Antibody variants against a DUF11 domain-containing protein

Our target is a DUF11 domain-containing protein from Streptomycetaceae: MAEVVEFAYEAPEISEEGDVVTWHWVIVNNGSEPVTKVVLTHRVTPTVVFDRLTGPSEVVGEVVKSRWETLGAGEKSEGTITAALPEDLTGTVQINGRVVWQNATAN

We start from this antibody Fv, numbered sequentially along each chain: VH: QVQLVQSGAEVKKPGSSVKVSCKASGGSFLDKWMHWVRQAPGQGLEWIGRILAYNDKTNYNQKFKGRATITADKSTSTAYMELSSLRSEDTAVYYCARSDPRYPLDFAYWGQGTLVTVSS VL: QIQLTQSPSSLSASVGDRVTITCSASSSRRPLYWYQQKPGKAPKAWIYYTDDLASGVPSRFSGSGSGTDYTLTISSLQPEDFATYYCQQFYRNTVTFGGGTKVEIK

The two are predicted to dock like this:
Amino acid sequence: MAEVVEFAYEAPEISEEGDVVTWHWVIVNNGSEPVTKVVLTHRVTPTVVFDRLTGPSEVVGEVVKSRWETLGAGEKSEGTITAALPEDLTGTVQINGRVVWQNATAN
Amino acid sequence: QVQLVQSGAEVKKPGSSVKVSCKASGGSFLDKWMHWVRQAPGQGLEWIGRILAYNDKTNYNQKFKGRATITADKSTSTAYMELSSLRSEDTAVYYCARSDPRYPLDFAYWGQGTLVTVSS
Amino acid sequence: QIQLTQSPSSLSASVGDRVTITCSASSSRRPLYWYQQKPGKAPKAWIYYTDDLASGVPSRFSGSGSGTDYTLTISSLQPEDFATYYCQQFYRNTVTFGGGTKVEIK
Repeated sequence: MAEVVEFAYEAPEISEEGDVVTWHWVIVNNGSEPVTKVVLTHRVTPTVVFDRLTGPSEVVGEVVKSRWETLGAGEKSEGTITAALPEDLTGTVQINGRVVWQNATAN
Repeated sequence: QVQLVQSGAEVKKPGSSVKVSCKASGGSFLDKWMHWVRQAPGQGLEWIGRILAYNDKTNYNQKFKGRATITADKSTSTAYMELSSLRSEDTAVYYCARSDPRYPLDFAYWGQGTLVTVSS
Repeated sequence: QIQLTQSPSSLSASVGDRVTITCSASSSRRPLYWYQQKPGKAPKAWIYYTDDLASGVPSRFSGSGSGTDYTLTISSLQPEDFATYYCQQFYRNTVTFGGGTKVEIK
């Protein structure tokens, strides 16, 4: 809550057959200055097969990483992550994010 | 601007082994799956297997288990596919391939192919 | 283990014809991918995720799927569309290709 860069996930969209899930995410720089080298790491538990990504995102090992060289003051960005649900799933899948960045004026 | 450059053509005798290399540049090597696909003359595409260099995790087409070995050299950003006990049916062009960042299950980038000829 | 059955294995058509190629998965409803391959060249990604055209693919191409049946359609065949088209799926850590459909211009 004291964080300059914030992100959120909207409620996941689950396919009618219950075999595919899509998360929508939003990131925003709430600060008055640009931030740089922004990385949002998305981890889904349990591990899933990722089908499709939108936004500046890629699969890195078992996670998804979204990257921006710069997010300007007040700038927002968004994207989606679509994954197949495991066939042997007995509970729910969860997505958790972690963001890191550098301040443009940090010395 | 991922580029995949493969080793040159090879002629092999039945019963021998071949090891084809695929050097990646213009992108991350460790955290992307590298796939191997072959195509016999006049035939369709056949998946051999894949490796994730980050942790050396592999998956193989059941048809090739026991004969195919896929490895990676992290220091040179190079993947290898070795096929043993070669037969004339193994004559094919062998490709390495990788996905597009947005579609992790596709083959957006392909090496130029390596022709392996097994004399009968 | 899934199988992808492409139909037809080959076809001949005239410039301007509507061409439809099918790919049927034996049991998998996963997203399906299409590749174009010209003689002597590596395959090119053509349609991602059932219906998303790859960059540079002409709008006369389209993809669709219903259940385990998938199609690639060319609305008005052009001479540069002469190629072999392959479908592909990923299921349970394995990749499967269809047998290919060779499109020839009359």

Every structure and outcome here is predicted, and none rests on a binding measurement.

Round one combines heavy-chain Leu30Ser with light-chain Asp51Ser, and the pair comes out ahead in the prediction. Neither position holds a lasting contact with the target, before or after, although heavy-chain Arg102 now settles against target Leu53. Shedding a negative charge may help against an acidic surface, but we cannot separate the two edits. Both carry forward into the reference, the best design so far, on which each new variant is built.

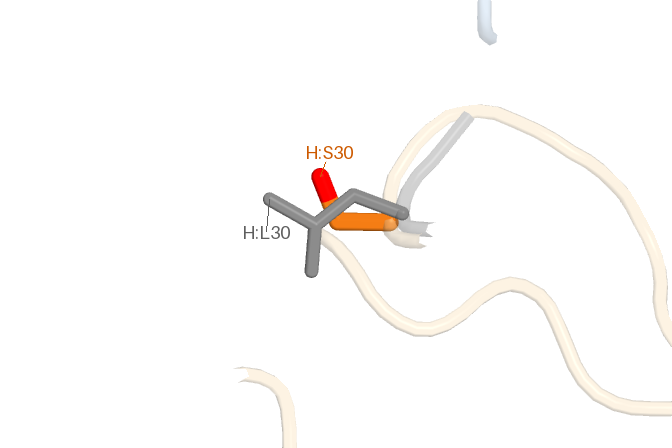
Heavy-chain Leu30Ser has its old side chain in gray and its new one in orange, while target residues, blue in the close-ups, are too distant to appear. Only one of the repeated predictions is pictured each time, with dashes for its possible hydrogen bonds; the text goes by what most predictions agree on, which may be fewer bonds.

Round two tries light-chain Arg29Lys and Arg30Tyr, which the calculation strongly disfavors. In the reference, these arginines form salt bridges with target Glu17 and Asp51, respectively. The variant cannot be placed reliably, so its contacts are unknown. Lysine keeps the charge and tyrosine does not, making position 30 the likelier culprit, though this round cannot establish that. We keep both arginines.

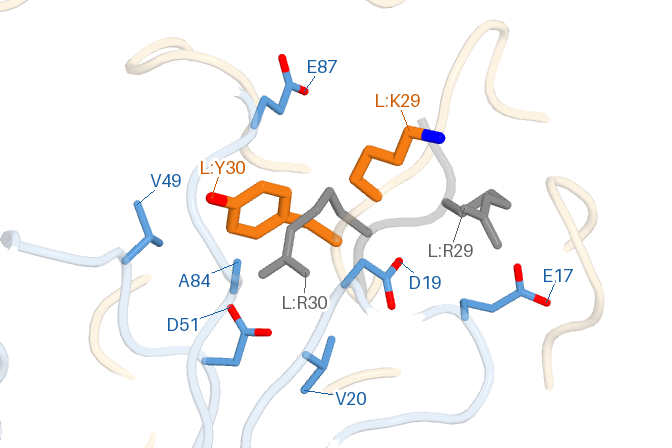
Light-chain Arg29Lys and Arg30Tyr are laid onto the reference pose, near target Glu17, Val49, Asp51 and Glu87.

In round three, heavy-chain Pro101Arg and light-chain Phe90Trp leave the antibody far less likely to bind, by the model. The reference rests its proline against target Glu58 and its phenylalanine against target Val49, whereas the variant finds no dependable orientation. Larger side chains may crowd the interface, and losing proline may loosen the loop. Neither edit is kept.

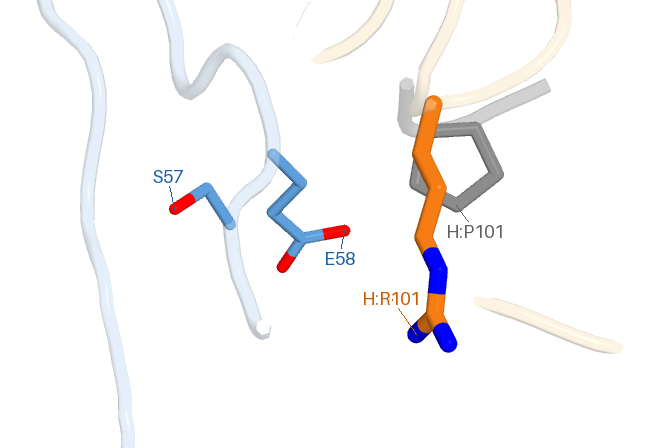
Heavy-chain Pro101Arg is shown beside target Ser57 and Glu58.

Round four makes a single edit, heavy-chain Asp106Ala, and it comes out far ahead in the prediction. Neither side chain steadily touches the target, so look at the other heavy-chain residues. Lys32 and Pro101 gain hydrogen bonds to the backbone of target Val59, and Arg102 gains one to the backbone of target Gly55, while Pro104 loses contact with target Asp51. Plausibly, removing the carboxylate eases repulsion or lets the third heavy-chain loop sit better. Alanine joins the reference.

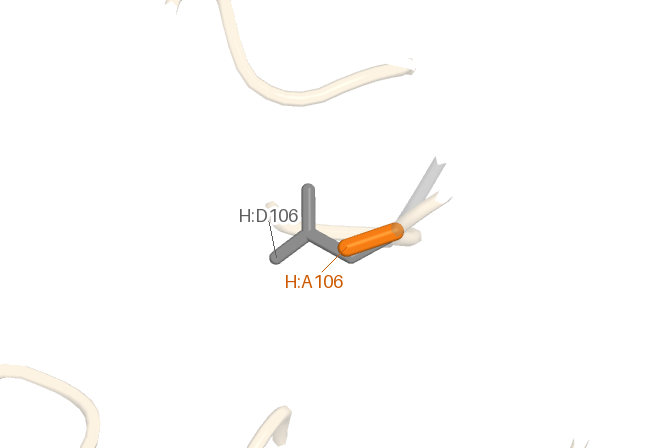
Heavy-chain Asp106Ala appears with no target residue near enough to draw.

Round five, light-chain Arg30His, is predicted to destabilize the complex. The salt bridge to target Asp51 becomes a hydrogen bond, and the ring leans on target Val49. Light-chain Pro31 and Tyr33 pick up contacts with target Asp51, while light-chain Arg29 trades its salt bridge with target Glu17 for packing against target Glu87. Histidine is shorter and mostly neutral, and the new contacts apparently cannot repay the lost charge pairing. Arginine stays.

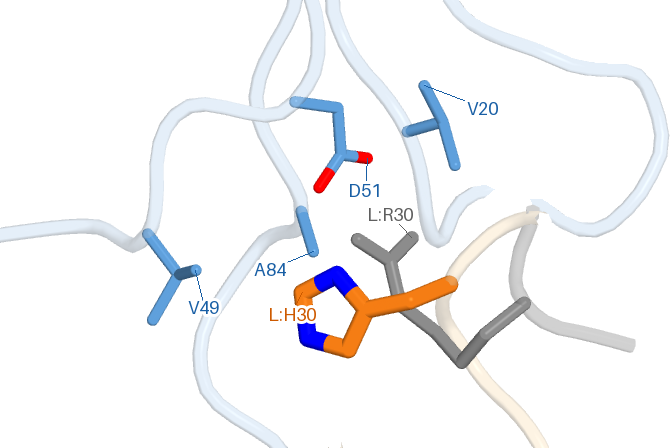
Light-chain Arg30His sits among target Val20, Val49, Asp51 and Ala84.

Round six brings light-chain Arg92His, and the prediction is essentially unchanged. Histidine replaces the salt bridge to target Glu87 with a hydrogen bond and packing, and heavy-chain Lys32 loses its bond to the backbone of target Val59. A full charge seems less important here than at light-chain position 30. The reference stands.

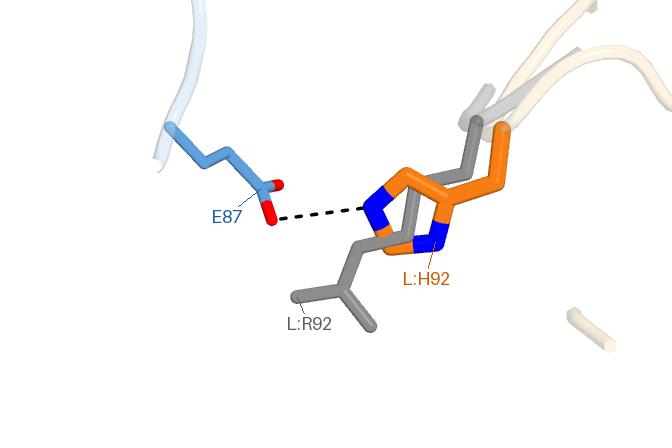
Light-chain Arg92His is drawn with target Glu87.

Round seven pairs light-chain Tyr49Asn with light-chain Phe90Pro and falls far behind in the prediction. In the reference, the tyrosine lies against target Asp51 and Arg52, and the phenylalanine covers target Val49. With both rings gone, the variant's placement is uncertain. Lost packing is a reasonable explanation, and proline may also distort its loop, but we cannot divide the blame. Both edits are dropped.

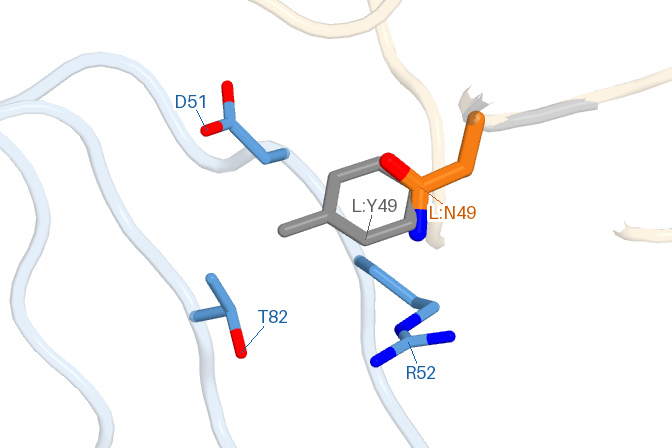
Light-chain Tyr49Asn is superimposed on the reference pose, beside target Asp51, Arg52 and Thr82.

With light-chain Arg30Asn in round eight, binding becomes much less likely, by the model. The salt bridge to target Asp51 disappears, and asparagine makes no stable contact in its place. Notice the order: arginine, then histidine, then asparagine. It suggests that this position needs both reach and positive charge, so we retain arginine.

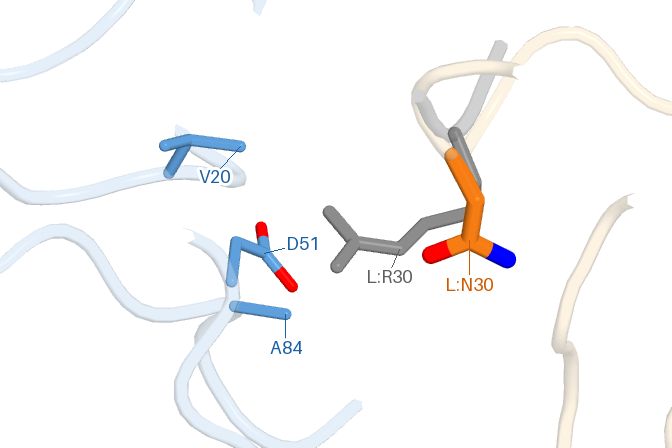
Light-chain Arg30Asn appears with target Val20, Asp51 and Ala84.

Round nine introduces heavy-chain Asp100His, which is favored by the calculation. Neither residue engages the target consistently, and heavy-chain Arg102 actually loses its hydrogen bond to target Gly55, so the contacts do not explain the gain. As in round four, removing a negative charge may reduce longer-range repulsion. Histidine enters the reference.

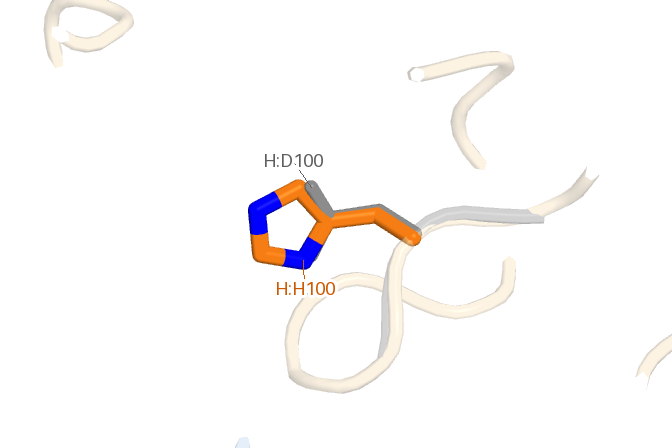
Heavy-chain Asp100His is shown with no target residue in range.

In round ten, heavy-chain Arg102Gln and light-chain Asp52Glu come out about level with the reference in the prediction. Glutamine preserves the arginine's backbone hydrogen bond and packing with target Leu53, along with its bond to the backbone of target Ser57. None of those requires a charge. Glutamate keeps the salt bridge to target Arg52 and adds packing there. With no clear gain, neither carries forward.

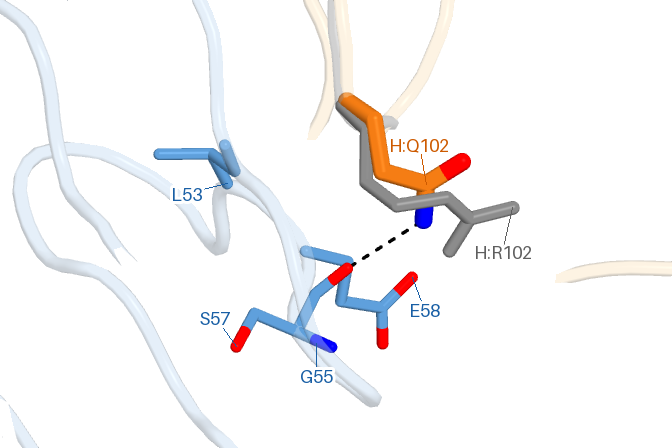
Heavy-chain Arg102Gln lies near target Leu53, Gly55, Ser57 and Glu58.

Round eleven tests heavy-chain Lys32Arg, and the calculation has no real preference. Both side chains form a salt bridge with target Glu58, though arginine lacks the hydrogen bond to the backbone of target Val59. The shared positive charge is probably what counts. Lysine remains.

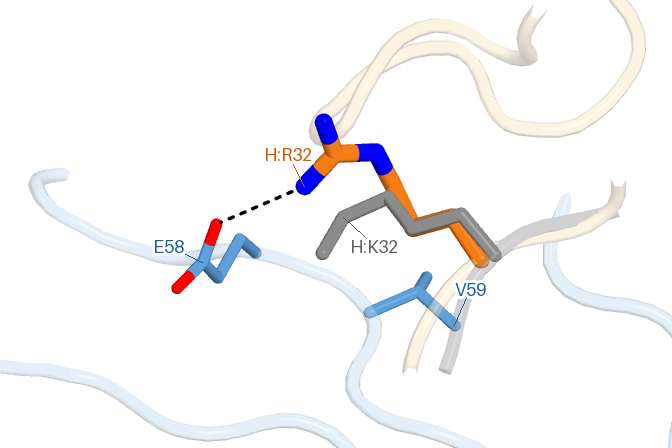
Heavy-chain Lys32Arg is drawn beside target Glu58 and Val59.

Heavy-chain Arg102Lys, in round twelve, is about as likely to bind as the reference, by the model. Lysine retains the hydrogen bonds to target Leu53 and Ser57, gives up packing against that leucine, and adds a bond to the backbone of target Gly55. Together with round ten, this suggests that bonding to the target's backbone matters more than which long, polar residue does it. The reference is unchanged.

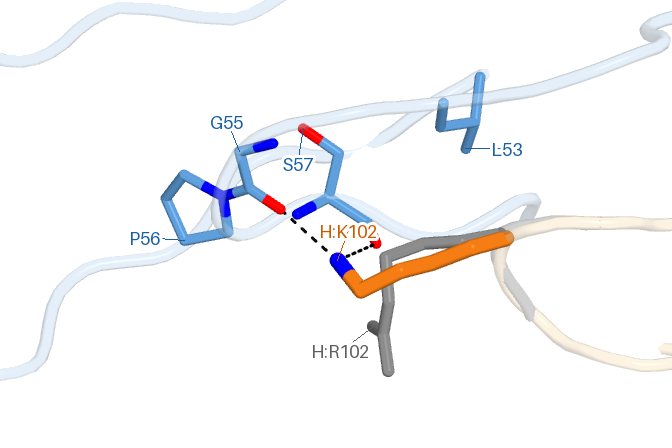
Heavy-chain Arg102Lys appears alongside target Leu53, Gly55, Pro56 and Ser57.

Round thirteen combines heavy-chain Tyr103Phe and light-chain Arg30His, and comes out behind in the prediction. Phenylalanine rests on target Arg52 just as tyrosine does. Histidine again swaps the salt bridge with target Asp51 for a hydrogen bond and touches target Val49, while light-chain Pro31 meets that same aspartate. Since the histidine edit is disfavored alone, it could account for the setback. We keep neither.

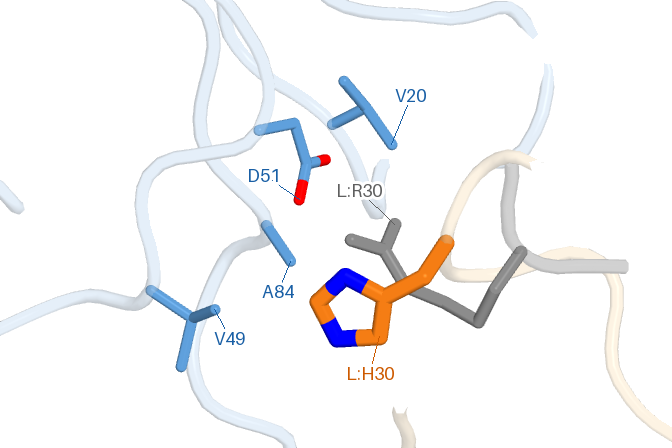
Light-chain Arg30His is shown with target Val20, Val49, Asp51 and Ala84.

Round fourteen, heavy-chain Leu105Val, is predicted to leave the complex about as stable as before. Leucine fits against target Val49 and Asp51, whereas the shorter valine only grazes target Val49 and Phe50. That packing therefore seems to contribute little. Leucine stays in the reference.

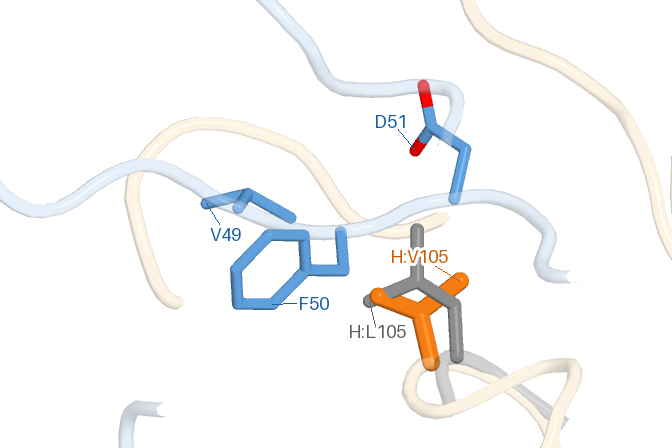
Heavy-chain Leu105Val faces target Val49, Phe50 and Asp51.

In round fifteen, heavy-chain Leu105Thr is neither favored nor disfavored by the calculation. Threonine also gives up leucine's packing and merely brushes target Val49 and Phe50. Meanwhile, light-chain Arg29 gains a salt bridge to target Asp19, and light-chain Pro31 contacts target Asp51. The position appears to tolerate a smaller side chain, even a polar one, and the reference holds.

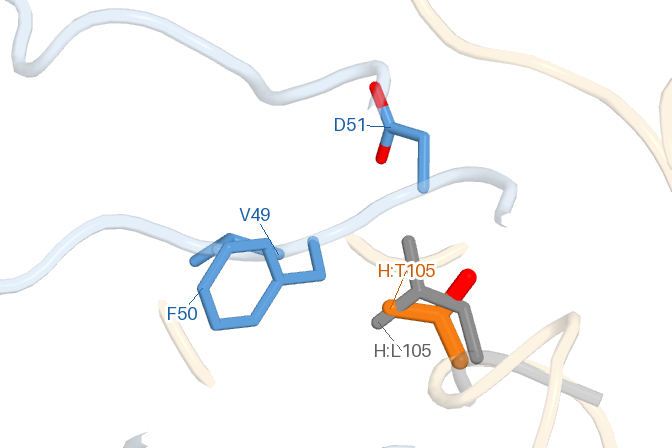
Heavy-chain Leu105Thr is drawn with target Val49, Phe50 and Asp51.

The best design overall is the reference from round nine, carrying heavy-chain Leu30Ser, Asp100His and Asp106Ala with light-chain Asp51Ser. It comes out far ahead of the start in the prediction, with a confidently modelled interface.

Here is its sequence: VH: QVQLVQSGAEVKKPGSSVKVSCKASGGSFSDKWMHWVRQAPGQGLEWIGRILAYNDKTNYNQKFKGRATITADKSTSTAYMELSSLRSEDTAVYYCARSHPRYPLAFAYWGQGTLVTVSS VL: QIQLTQSPSSLSASVGDRVTITCSASSSRRPLYWYQQKPGKAPKAWIYYTSDLASGVPSRFSGSGSGTDYTLTISSLQPEDFATYYCQQFYRNTVTFGGGTKVEIK

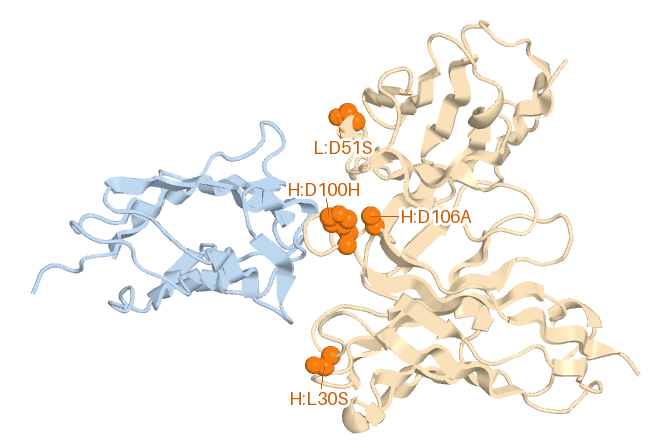
The whole complex shows the target in pale blue and the antibody in pale orange, with side chains that differ from the start as orange spheres.

So what does this target want? The predictions favor positive side chains facing its acidic residues, most clearly light-chain Arg30 at target Asp51. Heavy-chain position 32 meets target Glu58 with either lysine or arginine, light-chain Arg29 pairs with target Glu17, and light-chain position 92 accepts arginine or histidine at target Glu87. An acid fits at light-chain position 52, where it has target Arg52 as a partner.

The favored designs also keep the rings of light-chain Tyr49 and heavy-chain Tyr103 against target Arg52, light-chain Phe90 against target Val49, and heavy-chain Pro101 against target Glu58, although none of these is varied alone. Heavy-chain position 102 bonds to the target's backbone with several long, polar residues, and heavy-chain position 105 can be smaller than leucine.

The predictions argue against shorter or neutral side chains at light-chain position 30, against removing the rings at light-chain positions 49 and 90 together, and against aspartate at heavy-chain positions 100 and 106, even though neither makes a lasting contact with the target.